The target is a TIGR03792 family protein from an unclassified Synechococcus: MSDQPIAIEHLCFRVPPGGQRAFVLQDEQVWGPALHQQPGFLGKEVWLDAEDPELVHLIIRWASHAAWKAFPSEQAEALDRQMRPFYVRLEQAREYQLWQPDLLGEGQA

The starting antibody Fv, with heavy and light chains each numbered sequentially: VH: QVQLVQSGAEVKKPGASVKVSCKAFGYTFFLTKIHWVRQAPGQGLEWVGWIFINDGRTNYAQKFQGRVTMTRDTSISTAYMELSRLRSDDTAVYYCARSYVSTGNAYIWGQGTMVTVSS VL: DIQMTQSPSSVSASVGDRVTIACRASESTPSSVNWYQQRPGKAPQLLIYATDNLRSGVPSRFSGSGSGTDFTLTINSLQPEDFATYYCQQIYRTPLTFGGGTKLEIK

Computed backbone of the complex, before any changes:
Amino acid sequence: MSDQPIAIEHLCFRVPPGGQRAFVLQDEQVWGPALHQQPGFLGKEVWLDAEDPELVHLIIRWASHAAWKAFPSEQAEALDRQMRPFYVRLEQAREYQLWQPDLLGEGQA
Amino acid sequence: QVQLVQSGAEVKKPGASVKVSCKAFGYTFFLTKIHWVRQAPGQGLEWVGWIFINDGRTNYAQKFQGRVTMTRDTSISTAYMELSRLRSDDTAVYYCARSYVSTGNAYIWGQGTMVTVSS
Amino acid sequence: DIQMTQSPSSVSASVGDRVTIACRASESTPSSVNWYQQRPGKAPQLLIYATDNLRSGVPSRFSGSGSGTDFTLTINSLQPEDFATYYCQQIYRTPLTFGGGTKLEIK
């Protein structure tokens, strides 16, 4: 079992007006297969922002920070190239550590 | 296929500034960090910092804080590093290198730019 | 800052030998270490990322391992093109520090 806490990747994209559905479908087609094959990928949620309809939030769970960083940059950039027409810009990229009391006592992020 | 091409060698006097460019060919700048790494003659690699191309955020090694400025011009797919108040121990080859925003493995490197600081 | 201590600083070896290069971090880096090869006069090239993942196109005689503070690069059955300088780099926290390098020379 992993000795590291679950890592959370939070991406917030601005999409063209009315383009939320197109972005989500493209994200599933482009990133879905690659993420499901990546060791340590635990899942992804898509949150449509309740106050700004142009914002789409991706919440991605990884078994560990190391599992997340093992995703190859050149593959990630190639996948992002296919996403580029569907978003205006990346507004935020944040990292979190899931609260897991037994793992987060004296542990590191 | 995908390349980073850097500006040519520079010779500077102590106290001057230098601005090195790094132009991307064969792809578009998206969610990309450009890292700057230097190597003094006969020495190892030293990380200077990175710039996130999308919004211009930077992170500099403390050693260079206050003397280095990293910028980019997305319209021409070019990143820049400017180092001010040059001294002789800034003599080095300066490399740019590219990684995806969240991964950090620098898989494409520029050819390097020799900066010589001599009195 | 996380310091990366690389050893040995140089090694002499023959074609066909097995070589192991060590890199020690001053504090734990959860599998966030890259390895680079640099030939004289050339830019570094990524070999291994996130401790043990071989970059596409890198020969299988290269491998990485390690955890915590101790990381290694192993080259099985050295080839003439493998004589170069090798660097580790931690990518866990900025500044993203490199080891001092290991020069691999022909015996």

All structures and binding outcomes here are computed predictions rather than measurements.

The first mutant has lysine in place of both heavy Thr32 and heavy Tyr107. Both original residues hydrogen-bond to target Glu77, and the tyrosine also lies against target Ser73, Glu74 and Glu77. In the prediction, the pair seems to diminish affinity. No reliable bound arrangement emerges, so contacts cannot explain the loss, and neither change can be blamed alone. The starting design remains the reference, the best so far.

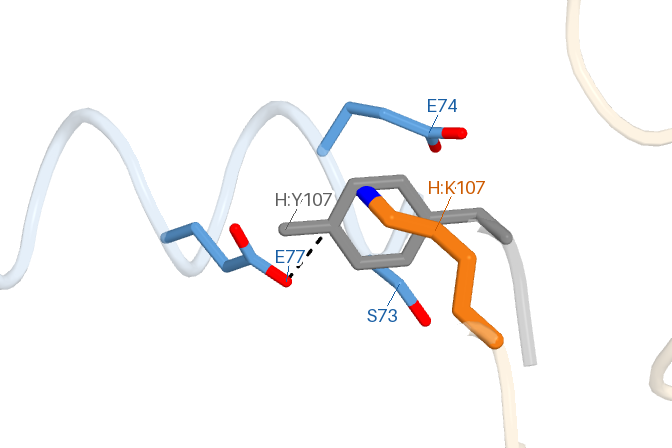
Lysine (orange) in place of heavy Tyr107 (gray), with target Ser73, Glu74 and Glu77 in blue. Only one of the repeated predictions is pictured each time, with dashes for its possible hydrogen bonds; the discussion ignores those that don't recur across predictions.

Next comes isoleucine in place of heavy Asp55, a CDR-H2 residue with no consistent target contact. This variant is predicted to be a far stronger binder than the reference, and replaces it. The isoleucine rests on target Leu90, Glu91 and Gln92, while heavy Phe52 reaches target Ala93 and heavy Arg57 hydrogen-bonds to target Gln92. A nonpolar side chain probably suits this strand because it can cover the leucine without bringing negative charge near the glutamate.

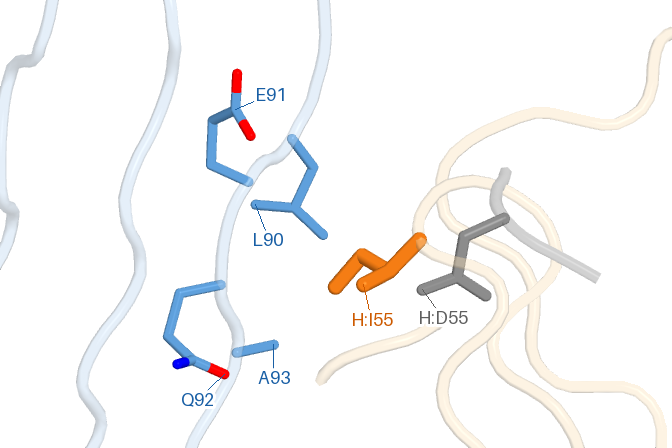
Isoleucine in place of heavy Asp55, with target Leu90 through Ala93.

Histidine in place of heavy Tyr107 alters the CDR-H3 ring that covers target Ser73, Glu74 and Glu77 and hydrogen-bonds to the last. The modelled bond with the target is about as strong as in the reference, which stays. Histidine only grazes those residues, but heavy Ser102 gains a hydrogen bond to target Trp68 and heavy Thr103 meets target Phe71, perhaps compensating.

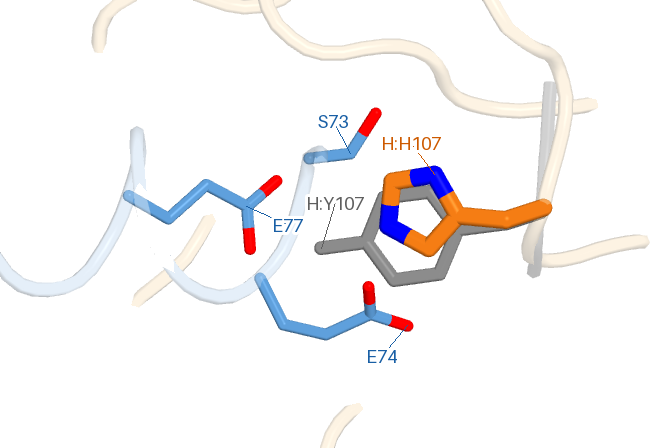
Histidine in place of heavy Tyr107, with target Ser73, Glu74 and Glu77.

In CDR-L1, tyrosine goes in place of light Pro30, which touches target Gln4. The binder bearing it is predicted to outperform the reference, and the change is carried forward. Tyrosine contacts both Gln4 and Pro5 of the target. Its longer reach is the likely benefit, since aromatic rings often stack well against proline.

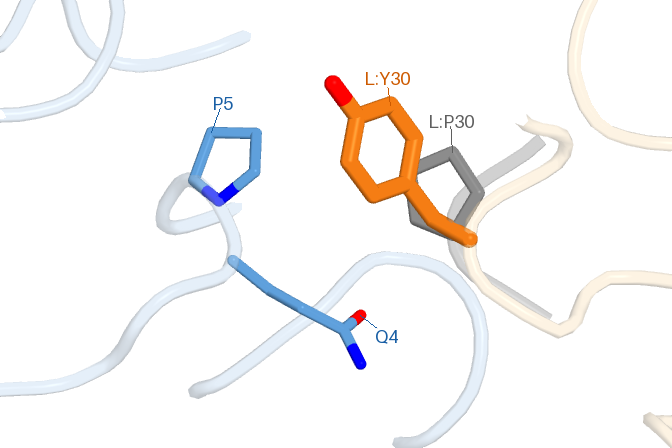
Tyrosine in place of light Pro30, with target Gln4 and Pro5.

Leucine in place of light Tyr92 changes a CDR-L3 residue that leans on target His65 and hydrogen-bonds to target Gln97. Computed affinity turns out essentially unchanged, so tyrosine stays. Leucine keeps the histidine contact and loses the hydrogen bond, suggesting that this bond adds little.

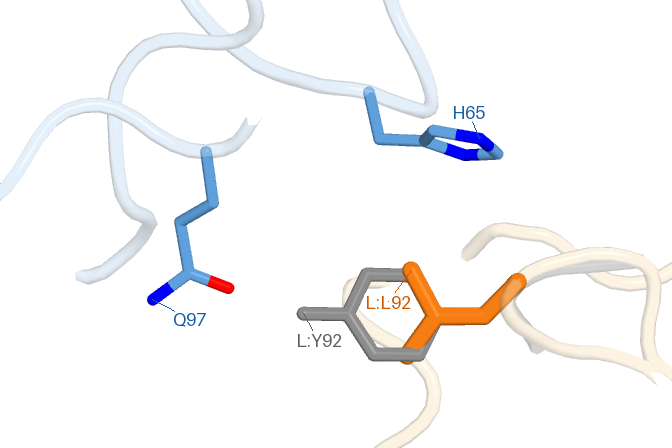
Leucine in place of light Tyr92, with target His65 and Gln97.

Another mutant has asparagine in place of light Ser32, which hydrogen-bonds from CDR-L1 to target His65. The change seems to diminish predicted affinity and is dropped. Asparagine keeps that bond, presses against target His65 and Ala66, and adds a hydrogen bond to the alanine's backbone. These contacts do not explain the loss, a reminder that touching more of the target need not help.

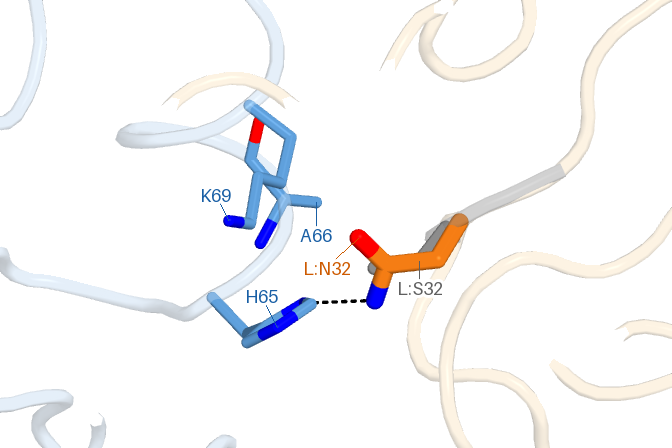
Asparagine in place of light Ser32, with target His65, Ala66 and Lys69.

Two changes come together: aspartate in place of heavy Asn54 in CDR-H2, and glycine in place of light Ser31 in CDR-L1. The original residues only brush target Leu90 and Ala66, respectively. This variant is expected to be a stronger binder than the reference, and both changes are kept. Aspartate settles against the leucine, while glycine stays marginal to the alanine. Closer packing or a freer light-chain backbone could be responsible, but neither change is tested alone.

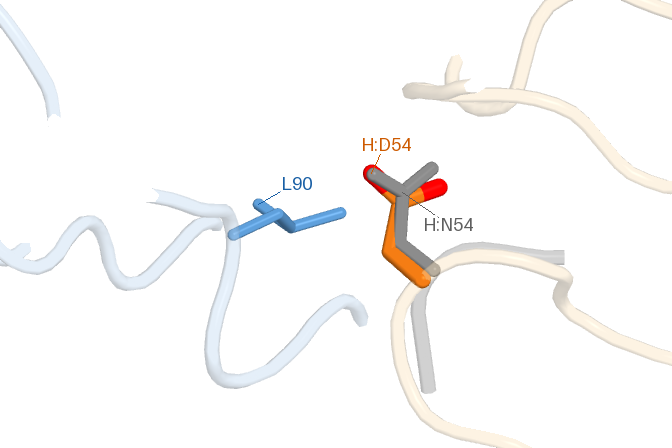
Aspartate in place of heavy Asn54, with target Leu90.

The next mutant combines phenylalanine in place of light Tyr30 with proline in place of light Ile91. The tyrosine covers target Gln4 and Pro5, and the isoleucine, in CDR-L3, lies against target Lys69. The computed bond with the target is weaker than in the reference, so neither is kept. Phenylalanine preserves the tyrosine's contacts, but proline leaves the lysine and merely skims target His65. Heavy Asn105 also loses its hydrogen bond to that lysine's backbone. Disturbance around target Lys69 is a plausible cause, though the two changes cannot be separated.

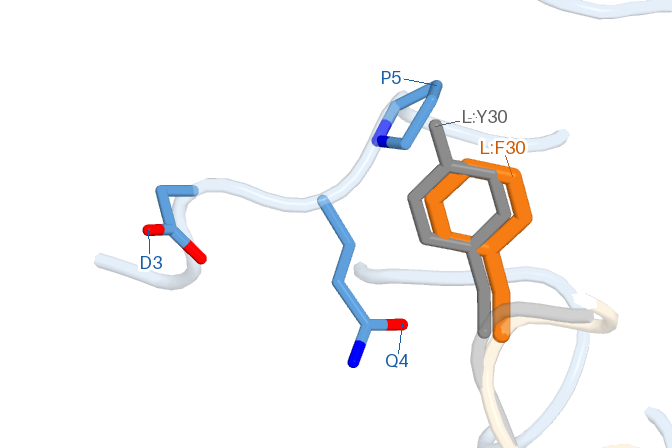
Phenylalanine in place of light Tyr30, with target Asp3, Gln4 and Pro5.

In CDR-H1, aspartate goes in place of heavy Thr28, which scarcely reaches target Arg84. The binder bearing it is predicted to perform like the reference, which stands. Aspartate is just as peripheral and forms no salt bridge, probably explaining why the opposite charge brings no gain.

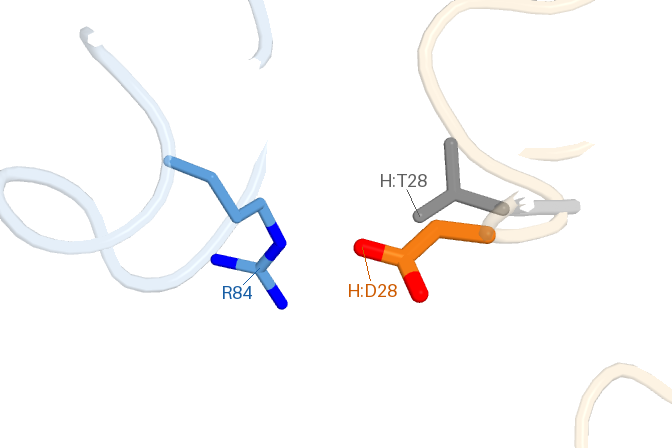
Aspartate in place of heavy Thr28, with target Arg84.

Nearby, threonine in place of heavy Phe30 removes a ring that rests on target Arg84. Predicted affinity turns out about the same, and phenylalanine stays. Threonine makes no lasting contact with the target, so the ring's contribution appears small.

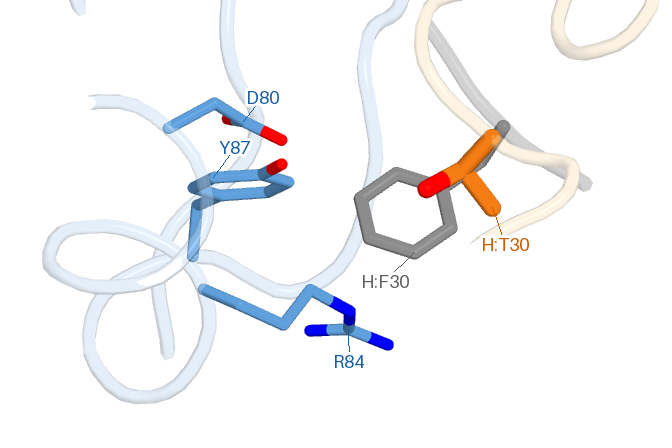
Threonine in place of heavy Phe30, with target Asp80, Arg84 and Tyr87.

Back in CDR-H2, isoleucine goes in place of heavy Phe52, which sits against target Ala93. The change seems to enhance modelled affinity, and this mutant becomes the reference. Isoleucine hardly touches the alanine, but other contacts form: heavy Ile55 with target Leu90, heavy Tyr107 with target Glu77, and a hydrogen bond from light Ser32 to the backbone of target Ala66. Although heavy Thr103 leaves target Phe71, the smaller side chain may let the interface as a whole seat better.

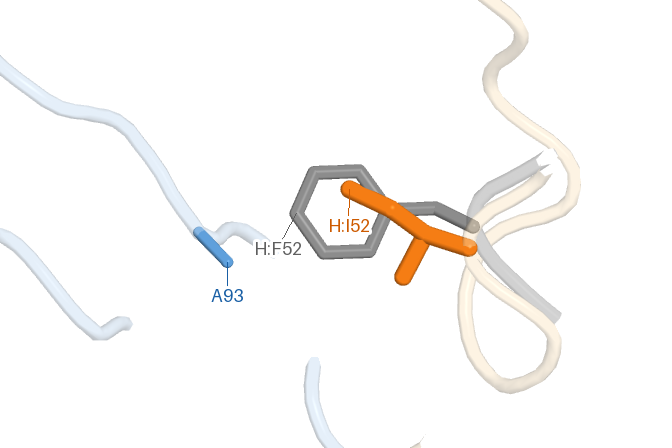
Isoleucine in place of heavy Phe52, with target Ala93.

Valine in place of light Asn53 alters a CDR-L2 residue in faint contact with target Ala70. This variant is no different from the reference in predicted binding and is set aside. Valine's contact is equally faint. Heavy Thr103 gains packing against target Lys69 while light Ser32 loses its bond to target Ala66, shifts that may cancel.

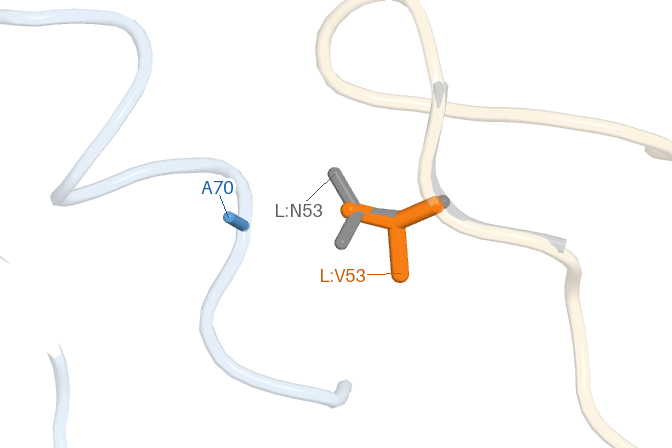
Valine in place of light Asn53, with target Ala70.

In the framework, leucine goes in place of light Tyr49, which rests on target Ala70. The modelled bond with the target is about as strong as in the reference, so tyrosine stays. Leucine only brushes target Lys69, Ala70 and Pro72, and heavy Ser102 loses its bond to target Trp68. New packing by heavy Tyr100 on target Trp31 and Ser73, and by light Ala50 on target Ala66, may make up the difference.

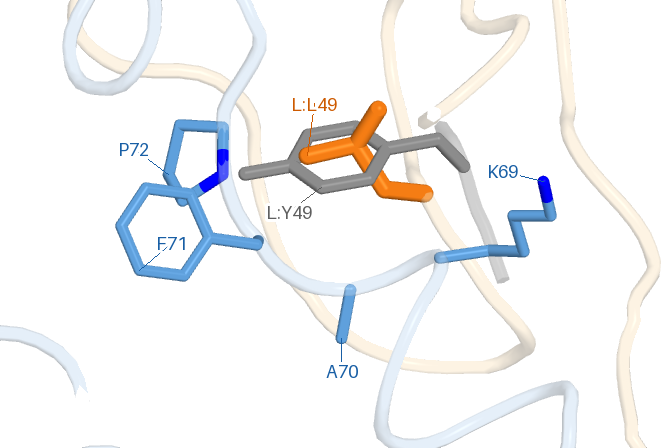
Leucine in place of light Tyr49, with target Lys69 through Pro72.

Histidine in place of heavy Tyr107 returns on the current reference, where the tyrosine still covers target Ser73, Glu74 and Glu77 and hydrogen-bonds to the last. The binder bearing it is computed to perform like the reference and is not adopted. This time histidine holds the serine contact and the hydrogen bond, so a smaller polar ring can apparently do much of the same work.

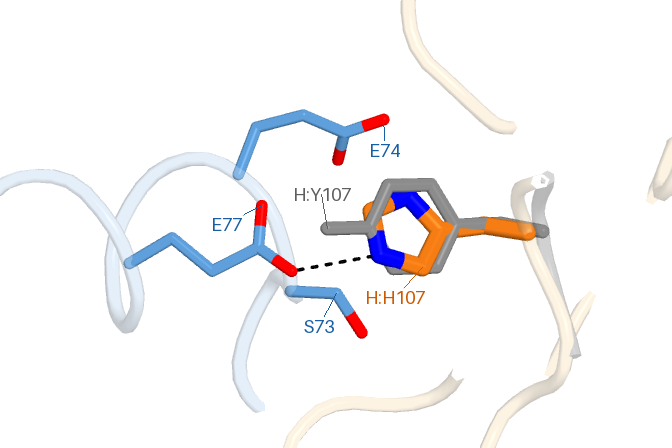
Histidine in place of heavy Tyr107, beside target Ser73, Glu74 and Glu77.

Leucine in place of heavy Ile55 reshapes the side chain lying on target Leu90, Glu91 and Gln92. Predicted affinity turns out essentially unchanged, and isoleucine stays. Leucine covers the same residues, although heavy Val101 loses contact with target Leu90 and heavy Ser102 its bond to target Trp68. Nonpolar bulk seems to matter more here than the exact branching.

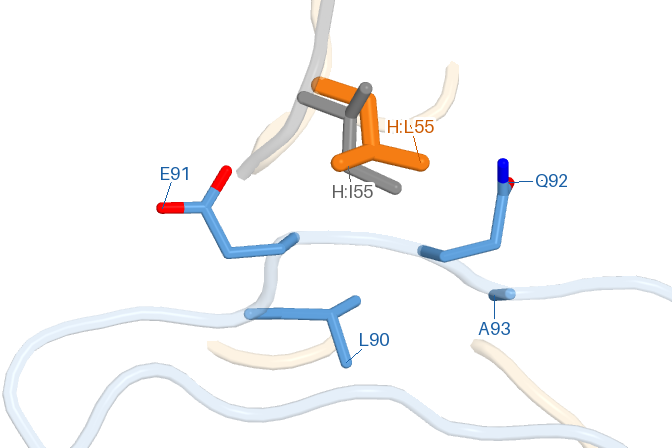
Leucine in place of heavy Ile55, with target Leu90 through Ala93.

The best design carries heavy Ile52, Asp54 and Ile55 with light Tyr30 and Gly31, and is predicted to bind far better than the start: VH: QVQLVQSGAEVKKPGASVKVSCKAFGYTFFLTKIHWVRQAPGQGLEWVGWIIIDIGRTNYAQKFQGRVTMTRDTSISTAYMELSRLRSDDTAVYYCARSYVSTGNAYIWGQGTMVTVSS VL: DIQMTQSPSSVSASVGDRVTIACRASESTYGSVNWYQQRPGKAPQLLIYATDNLRSGVPSRFSGSGSGTDFTLTINSLQPEDFATYYCQQIYRTPLTFGGGTKLEIK

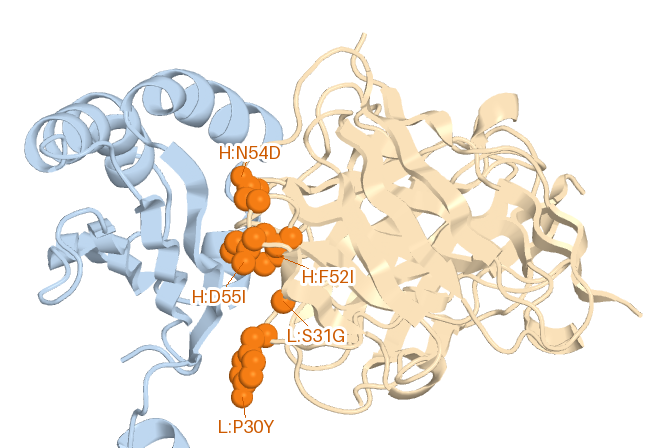
The final complex, with the target pale blue, the binder pale orange and side chains that differ from the start as orange spheres.

For this target, the predictions favor a polar core flanked by close nonpolar packing. In the confidently modelled final interface, heavy Arg98 and Tyr107 engage target Glu77, heavy Tyr100 hydrogen-bonds to target Asp80, and heavy Ser102, Thr103 and Asn105 bond to target Lys69. Heavy Lys33 forms a salt bridge with target Glu95, and heavy Leu31 lies against target Phe13, Tyr87 and Leu90. Of these, only heavy Tyr107 is varied, and histidine serves about equally well.

The clearest preference is for isoleucine or leucine over aspartate at heavy position 55, against the strand bearing target Leu90. The predictions also favor isoleucine over phenylalanine at heavy 52, tyrosine at light 30 against target Gln4 and Pro5, a small serine at light 32, and heavy Asp54 together with light Gly31. They are indifferent to the changes tried at heavy 28 and 30 and at light 49, 53 and 92. They argue against asparagine at light 32, paired lysines at heavy 32 and 107, and light Pro91 combined with light Phe30.